Target, a YgiT-type zinc finger protein: MQRKRKNMMDTCIWCKNSKLRDGETDIEVNIAGEVVIFPGIKCKICPECGEKYYDADSEQQKHIDEITHRLHTHYKSLHLRRKLSRSGDSLLLRIPRDVEREYGLNENIEVEISAYDKKKIIIEVV

Starting nanobody, numbered sequentially along the chain: QVQLQESGGGLVQPGGSLRLSCAASGTFSVFSILGWYRQAPGKERELVASITLLFPAKYAESVEGRFTISRDNVKNTLYLQMNSLKPEDTAMYYCRDDYYDSWGQGTQVTVSS

Modelled complex:
Amino acid sequence: MQRKRKNMMDTCIWCKNSKLRDGETDIEVNIAGEVVIFPGIKCKICPECGEKYYDADSEQQKHIDEITHRLHTHYKSLHLRRKLSRSGDSLLLRIPRDVEREYGLNENIEVEISAYDKKKIIIEVV
Amino acid sequence: QVQLQESGGGLVQPGGSLRLSCAASGTFSVFSILGWYRQAPGKERELVASITLLFPAKYAESVEGRFTISRDNVKNTLYLQMNSLKPEDTAMYYCRDDYYDSWGQGTQVTVSS
Repeated sequence: MQRKRKNMMDTCIWCKNSKLRDGETDIEVNIAGEVVIFPGIKCKICPECGEKYYDADSEQQKHIDEITHRLHTHYKSLHLRRKLSRSGDSLLLRIPRDVEREYGLNENIEVEISAYDKKKIIIEVV
Repeated sequence: QVQLQESGGGLVQPGGSLRLSCAASGTFSVFSILGWYRQAPGKERELVASITLLFPAKYAESVEGRFTISRDNVKNTLYLQMNSLKPEDTAMYYCRDDYYDSWGQGTQVTVSS
């Protein structure tokens, strides 16, 4: 009951008599504030309006769908807001329990801390 | 696969406004072409608006300037803002995810005095 129409589509949904041509494009997506680029993605392109069509049954698209879905769900579920706290003269960021669980963090884990402009602090598990 | 559910239809007078919503059961694919279609009695279903991640929204000539399609990726919801409604806009409105060929059940919009 799936995509029989999709597999047979040869024309643009807007430009009804325009046959799609084979092409490739780079796909730029924003996942939770991070730009991810997938280069050289095969598609069909409308020569009149430039609309691009992708085959959901292709292995390439299935793989990218899995990656982007997993990343989107992951970042959305881990997009947490916390206040910094103070212990003496030091500021603390308490790792949210969900992040701790997802990354398998504990007191034996070492992280690298990088500053990125005045809005981002990146903590990378080494 | 996503499951789609429309809401927000109703009866409205000419010149009025409605906002349709299409809730998805999960995250839209980055490859999705999302669209609103409508079907009036005795007519074929027609595409009235579409939106993707990569291209600006597109509209049928009959609704351009009056309708605005948008998406909320946090809520996984597609919207159609319909302004300056005319009796000719009376139809069953469906949302579609072209990538998966998924359709909602439809929501009725009736524009009548």

All structures and binding effects here are computed, and none is measured.

## Candidate 1

With Y59R introduced, the binder's predicted affinity holds about steady, so the starting design stays. Tyrosine and arginine at this CDR2 position both only graze target W14, which suggests that little depends on the side chain.

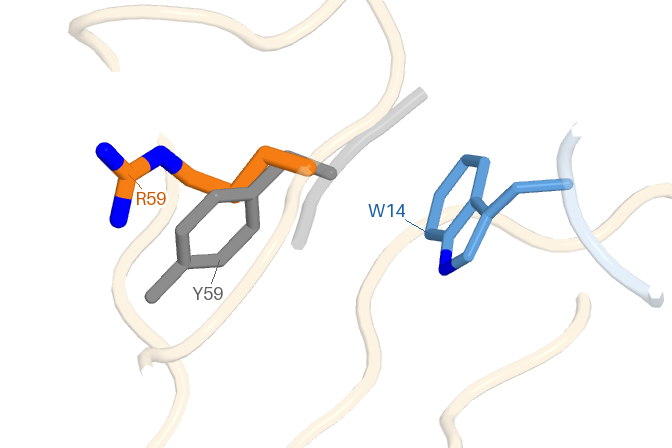
Y59R beside target W14, with the old side chain gray, the new one orange and target residues blue. Only one of the repeated predictions is pictured each time, with dashes for its possible hydrogen bonds; only those that persist from model to model count as bonds in the text.

## Candidate 2

The binder with I33K+T52W+K58S is expected to bind far less avidly than the starting design. No reliable pose emerges. The replacements remove CDR1 I33, which rests against target E51 and Y53, and CDR2 K58, which lies on target W14 and forms a salt bridge with E51. They also add bulk at 52, near E51. Any of these could be responsible.

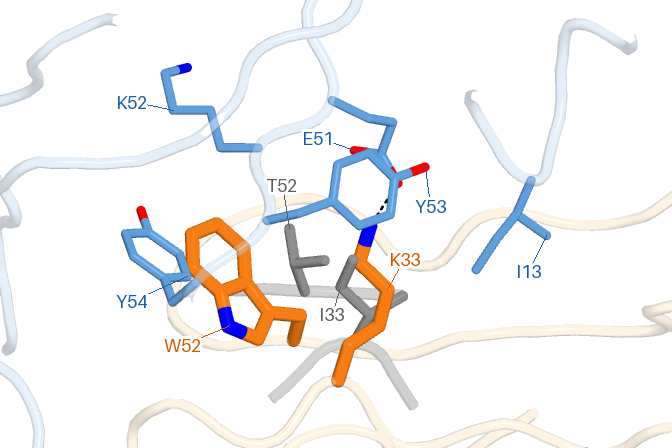
I33K and T52W with target I13, E51, K52, Y53 and Y54.

## Candidate 3

The modelled interface with F31G+R96K is likely worse than the starting one. In CDR1, F31 packs against target I27, Y54, Q61 and I64, whereas glycine only brushes Y54 and A56. The binder shifts, losing contacts with target D65, T68 and H72. Position 96 has no stable contact either way, so the missing ring is the likelier cause.

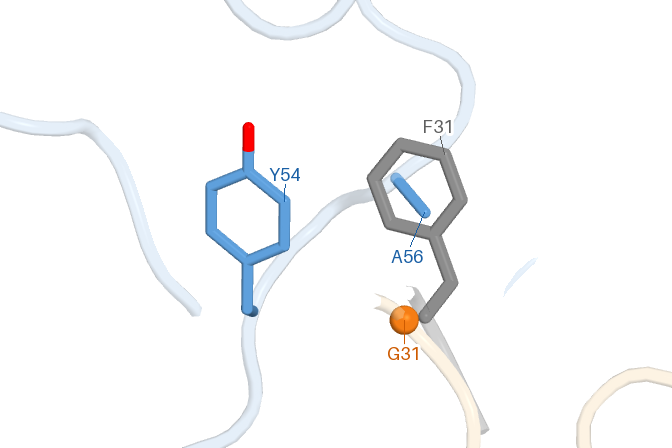
F31G with target Y54 and A56, the old binder laid onto the new pose.

## Candidate 4

Relative to the starting design, F31R is predicted to bind worse. Arginine leaves the phenylalanine's site for target A56 and a salt bridge with D57. The pose again shifts, and binder T27, S29 and V30 lose target H72, D65 and T68. A new charge pair apparently cannot repay the lost packing.

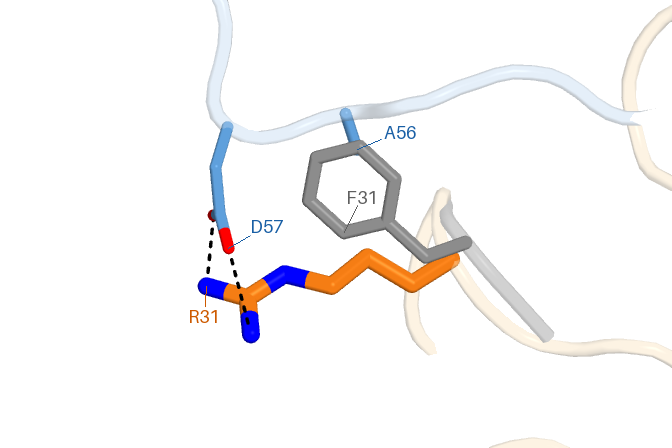
F31R with target A56 and D57, the old binder laid onto the new pose.

## Candidate 5

If the binder takes on R96N+D98N, its engagement with the target is expected to be enhanced. This becomes the best design so far. Both CDR3 positions lose their charge, but 96 still has no lasting contact and 98 still only skims target I13 and Y53. The contacts do not explain the gain.

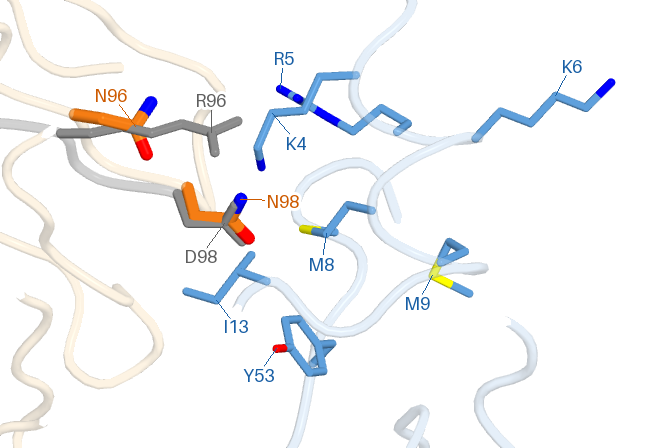
R96N and D98N with target K4, R5, K6, M9, I13 and Y53.

## Candidate 6

With S29K+I33H, the modelled hold on the target loosens sharply. Lysine gives up the hydrogen bond from binder S29 to target D65 and finds no stable partner, despite its complementary charge. Histidine keeps target E51 and Y53, adding contact with I13 and a hydrogen bond to E51. However, the binder shifts and loses target V29 and H72.

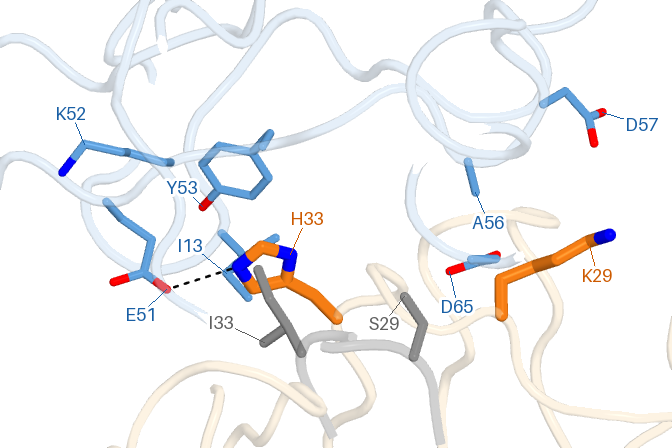
S29K and I33H with target I13, E51, Y53 and D65.

## Candidate 7

With Y100R introduced, predicted affinity stays about level, and the replacement is not kept. This CDR3 position trades packing on target A56 for a salt bridge with D65, while binder F55 loses contact with target E51. The gains and losses may cancel.

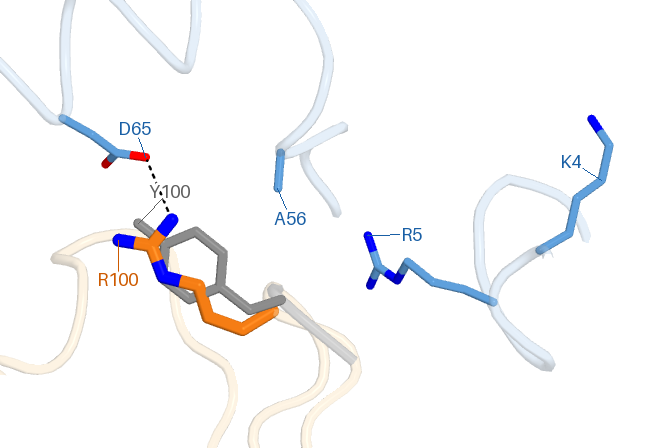
Y100R with target K4, R5, A56 and D65.

## Candidate 8

The binder with K58E+Y100S+D101F is expected to bind far less avidly than the best design so far. It has no dependable pose. Reversing the charge at 58 could turn attraction to target E51 into repulsion. But Y100's ring on target A56 and D101, near target R5, go too, so the cause is not isolated.

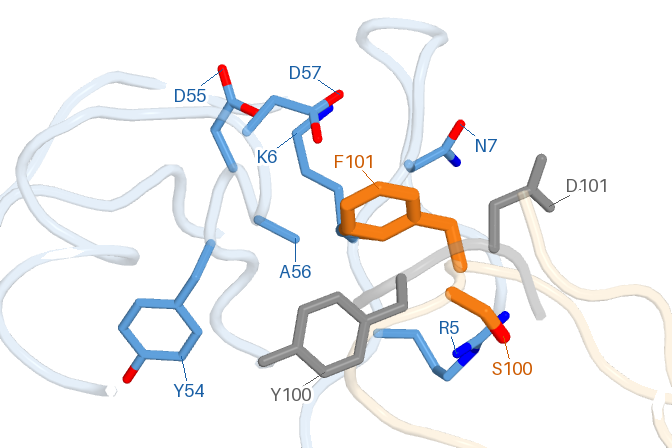
Y100S and D101F with target R5, K6, D55, A56 and D57.

## Candidate 9

The modelled interface with F55S is likely better than that of the best design so far, and the replacement is carried forward. The CDR2 phenylalanine lies against target G50 and E51, whereas serine hydrogen-bonds to E51. A small hydroxyl seems to suit this acidic neighbour better than a ring, even though binder I33 loses its own contact with E51.

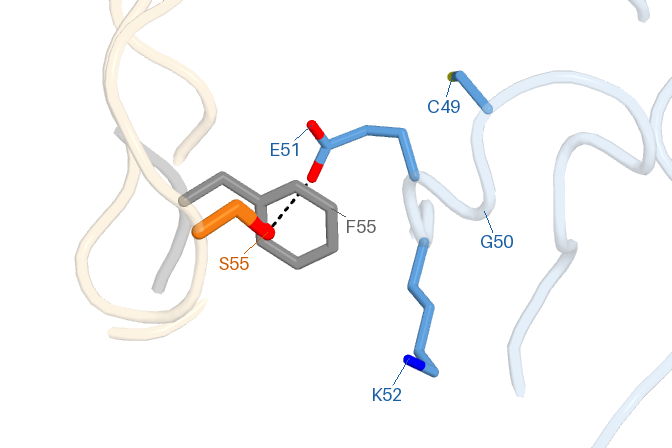
F55S with target C49, G50, E51 and K52.

## Candidate 10

Relative to the best design so far, L53E is predicted to bind about the same, and it is set aside. The CDR2 leucine rests on target V29, while glutamate only grazes V29 and N30. New packing of binder F31 on target I27 and binder L54 on target Y54 may compensate.

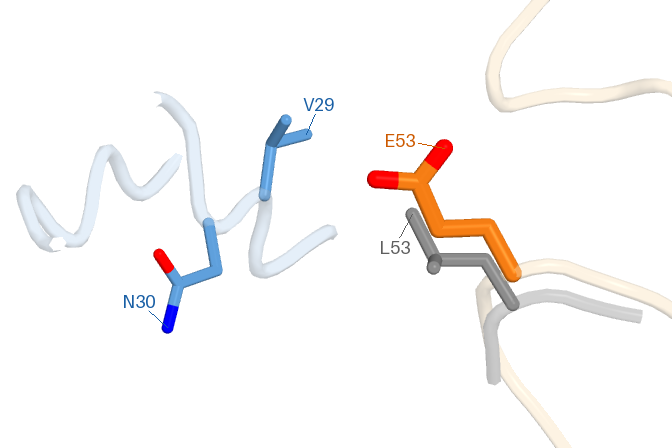
L53E with target V29 and N30.

## Candidate 11

If the binder takes on L54I, its engagement is expected to be preserved. Both side chains sit against target I27, so this CDR2 contact seems to accept either hydrophobic shape. Leucine stays.

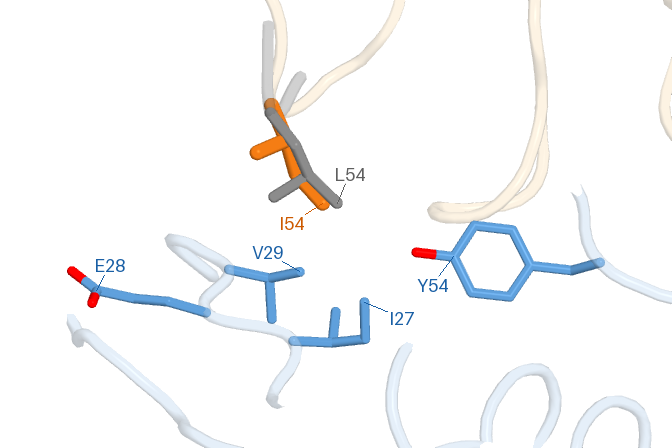
L54I with target I27, E28, V29 and Y54.

## Candidate 12

With S29D+T52R+N98D, the predicted hold loosens greatly. Aspartate at 29 replaces the hydrogen bond to target D65 with a nearby like charge, a plausible penalty. Arginine at 52 pairs with target E51 and bonds to the backbone of target K52, but binder S55 loses its bond to E51. Position 98 loses packing on target M9. The shares of the loss cannot be separated.

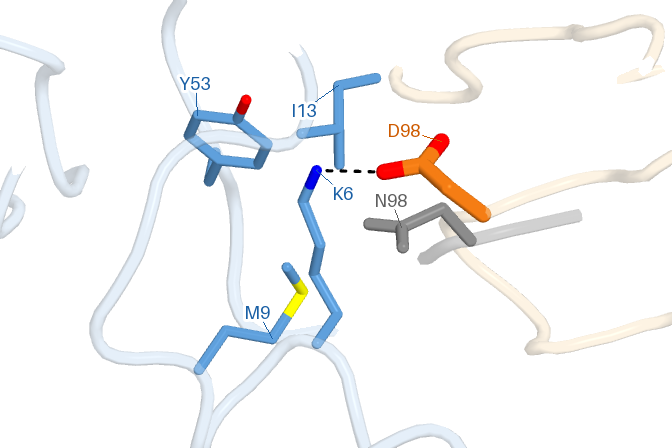
N98D with target K6, M9, I13 and Y53.

## Candidate 13

With Y59F introduced, computed affinity is essentially unchanged, so tyrosine remains. Like arginine earlier, phenylalanine makes only glancing contact with target W14. New contact between binder D101 and target K6 brings no evident benefit.

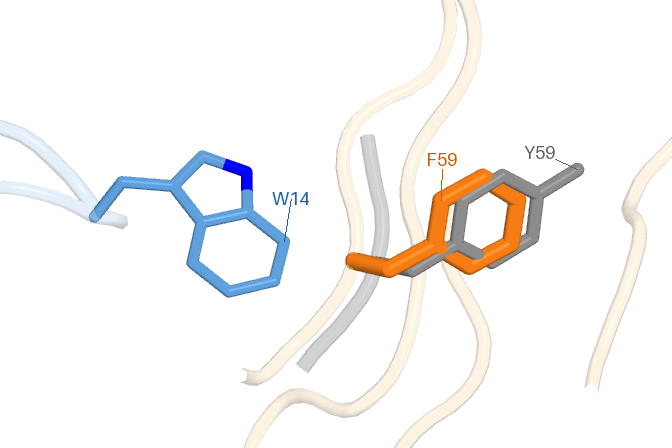
Y59F beside target W14.

## Candidate 14

The binder with F31A+Y59F+Y100D is expected to bind less avidly than the best design so far. F31 here packs against target I41, Y54, Q61 and I64, and alanine keeps only Y54. Aspartate at 100 leaves target A56 for a salt bridge with target R3. The pose shifts, breaking the salt bridge from binder K58 to target E51. Y59F is neutral alone, which points to the other two replacements.

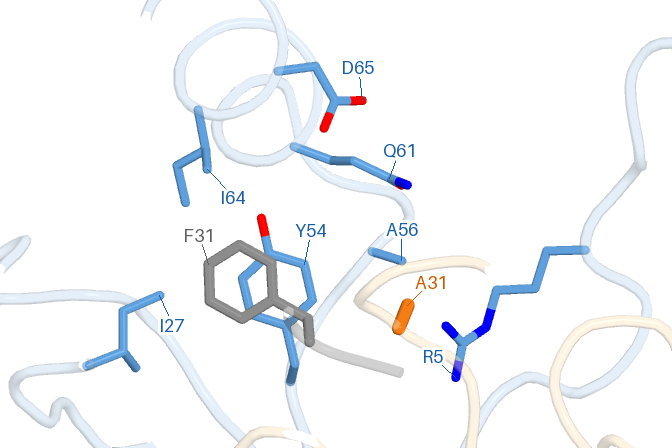
F31A with target I27, Y54, Q61, I64 and D65.

## Candidate 15

The modelled interface with F31I is likely far worse than that of the best design so far. Isoleucine reaches target I27 and Y54 but misses I41, Q61 and I64. Hydrophobicity alone seems insufficient without the ring's reach and flat shape. The contacts do not explain why this loss exceeds those of the glycine and alanine candidates.

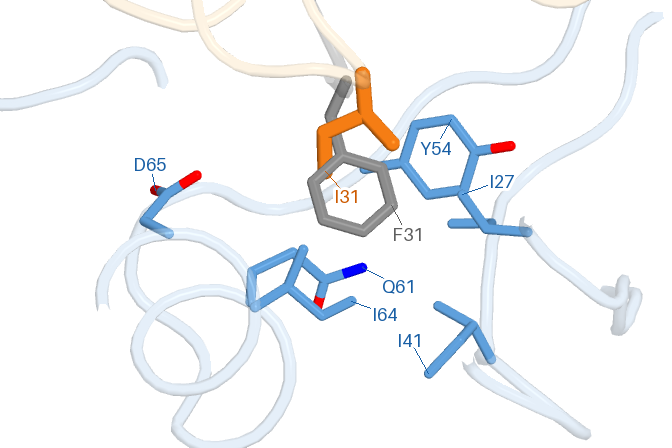
F31I with target I27, I41, Y54, Q61 and I64.

## Candidate 16

Relative to the best design so far, I33F+S50F+S55Y is predicted to bind far worse. No trustworthy pose is found. The replacements remove hydrogen bonds from binder S50 to target W14 and from binder S55 to target E51, and enlarge the side chain facing target Y53. Three new rings may crowd the interface.

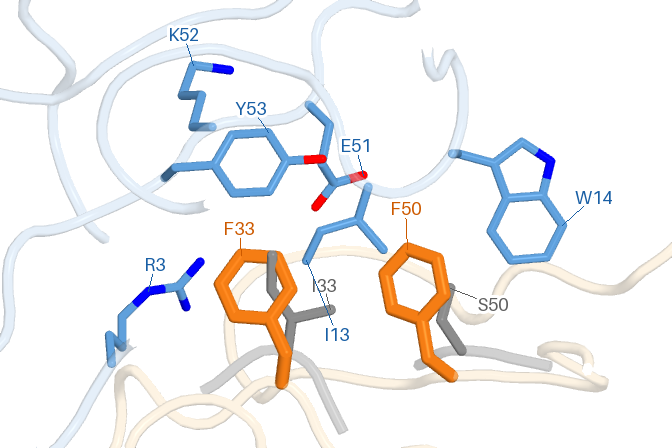
I33F and S50F with target I13, W14, E51, K52 and Y53.

## Candidate 17

If the binder takes on Y59W+Y99R, its engagement is expected to be impaired. Tryptophan at 59 still just skims target W14. In CDR3, Y99 packs against target Y54, A56, Q61 and D65 and hydrogen-bonds to D65, whereas arginine keeps only A56. Since position 59 tolerates other replacements, losing Y99 is the likelier cause.

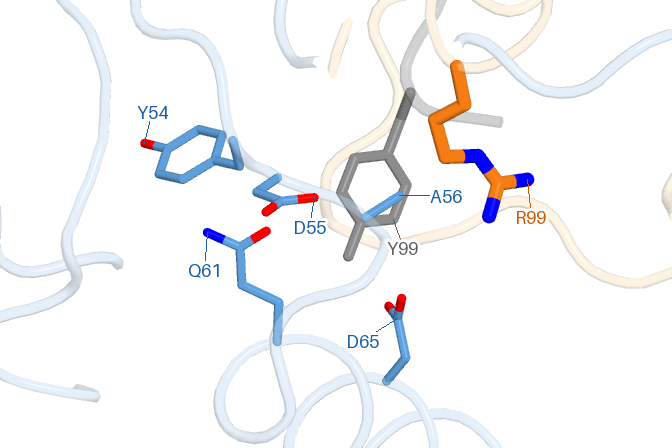
Y99R with target Y54, D55, A56, Q61 and D65.

## Candidate 18

With T27I+T52S+A57P, the predicted hold tightens, and all three replacements are kept. In CDR1, isoleucine extends threonine's contact with target H72 to H69, one helical turn away. Serine at 52 still only brushes target E51, and proline at 57 has no stable contact, though it may stiffen CDR2. Binder I33 regains target E51, and binder L54 gains target Y54. No single replacement can be credited.

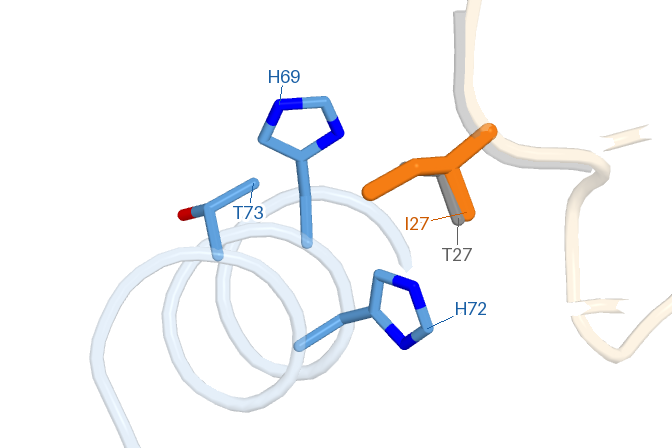
T27I with target H69, H72 and T73.

## What the predictions favor

The best design overall carries T27I+T52S+F55S+A57P+R96N+D98N. It is predicted to bind far better than the start, with moderate confidence in the modelled interface.

Its sequence: QVQLQESGGGLVQPGGSLRLSCAASGIFSVFSILGWYRQAPGKERELVASISLLSPPKYAESVEGRFTISRDNVKNTLYLQMNSLKPEDTAMYYCNDNYYDSWGQGTQVTVSS

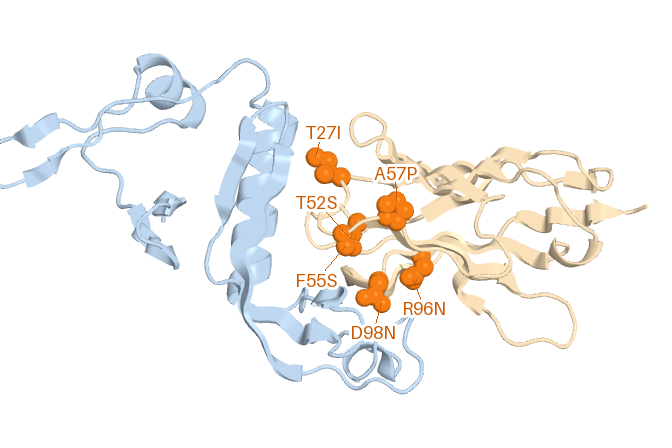
The whole final complex, with the target pale blue, the binder pale orange and side chains that differ from the start as orange spheres.

The predictions favor two aromatic anchors on the binder: F31 against target I27, I41, Y54, Q61 and I64, and Y99 beside it, hydrogen-bonded to target D65. Along the target's helix, they favor a small hydrogen-bond donor at binder 29 for D65, and hydrophobic side chains at 30 and 27 for T68, H69 and H72.

Target W14 is held by binder L47, S50, K58 and A60. Neighbouring target E51 is best served by serine at binder 55 and a positive charge at 58, with binder I33 covering E51 and Y53. Binder 54 accepts leucine or isoleucine, and the neutral asparagines at 96 and 98 are favored as a pair. Positions 53, 59 and 100 tolerate the single replacements tried.

The clearest thing to avoid is replacing F31. Charge at 29, loss of K58 or Y99, and added bulk at 33, 50 and 52 also look unfavorable, though each appears only in combination. New salt bridges give no predicted gain in these candidates, where they come at the cost of existing packing or hydrogen bonds.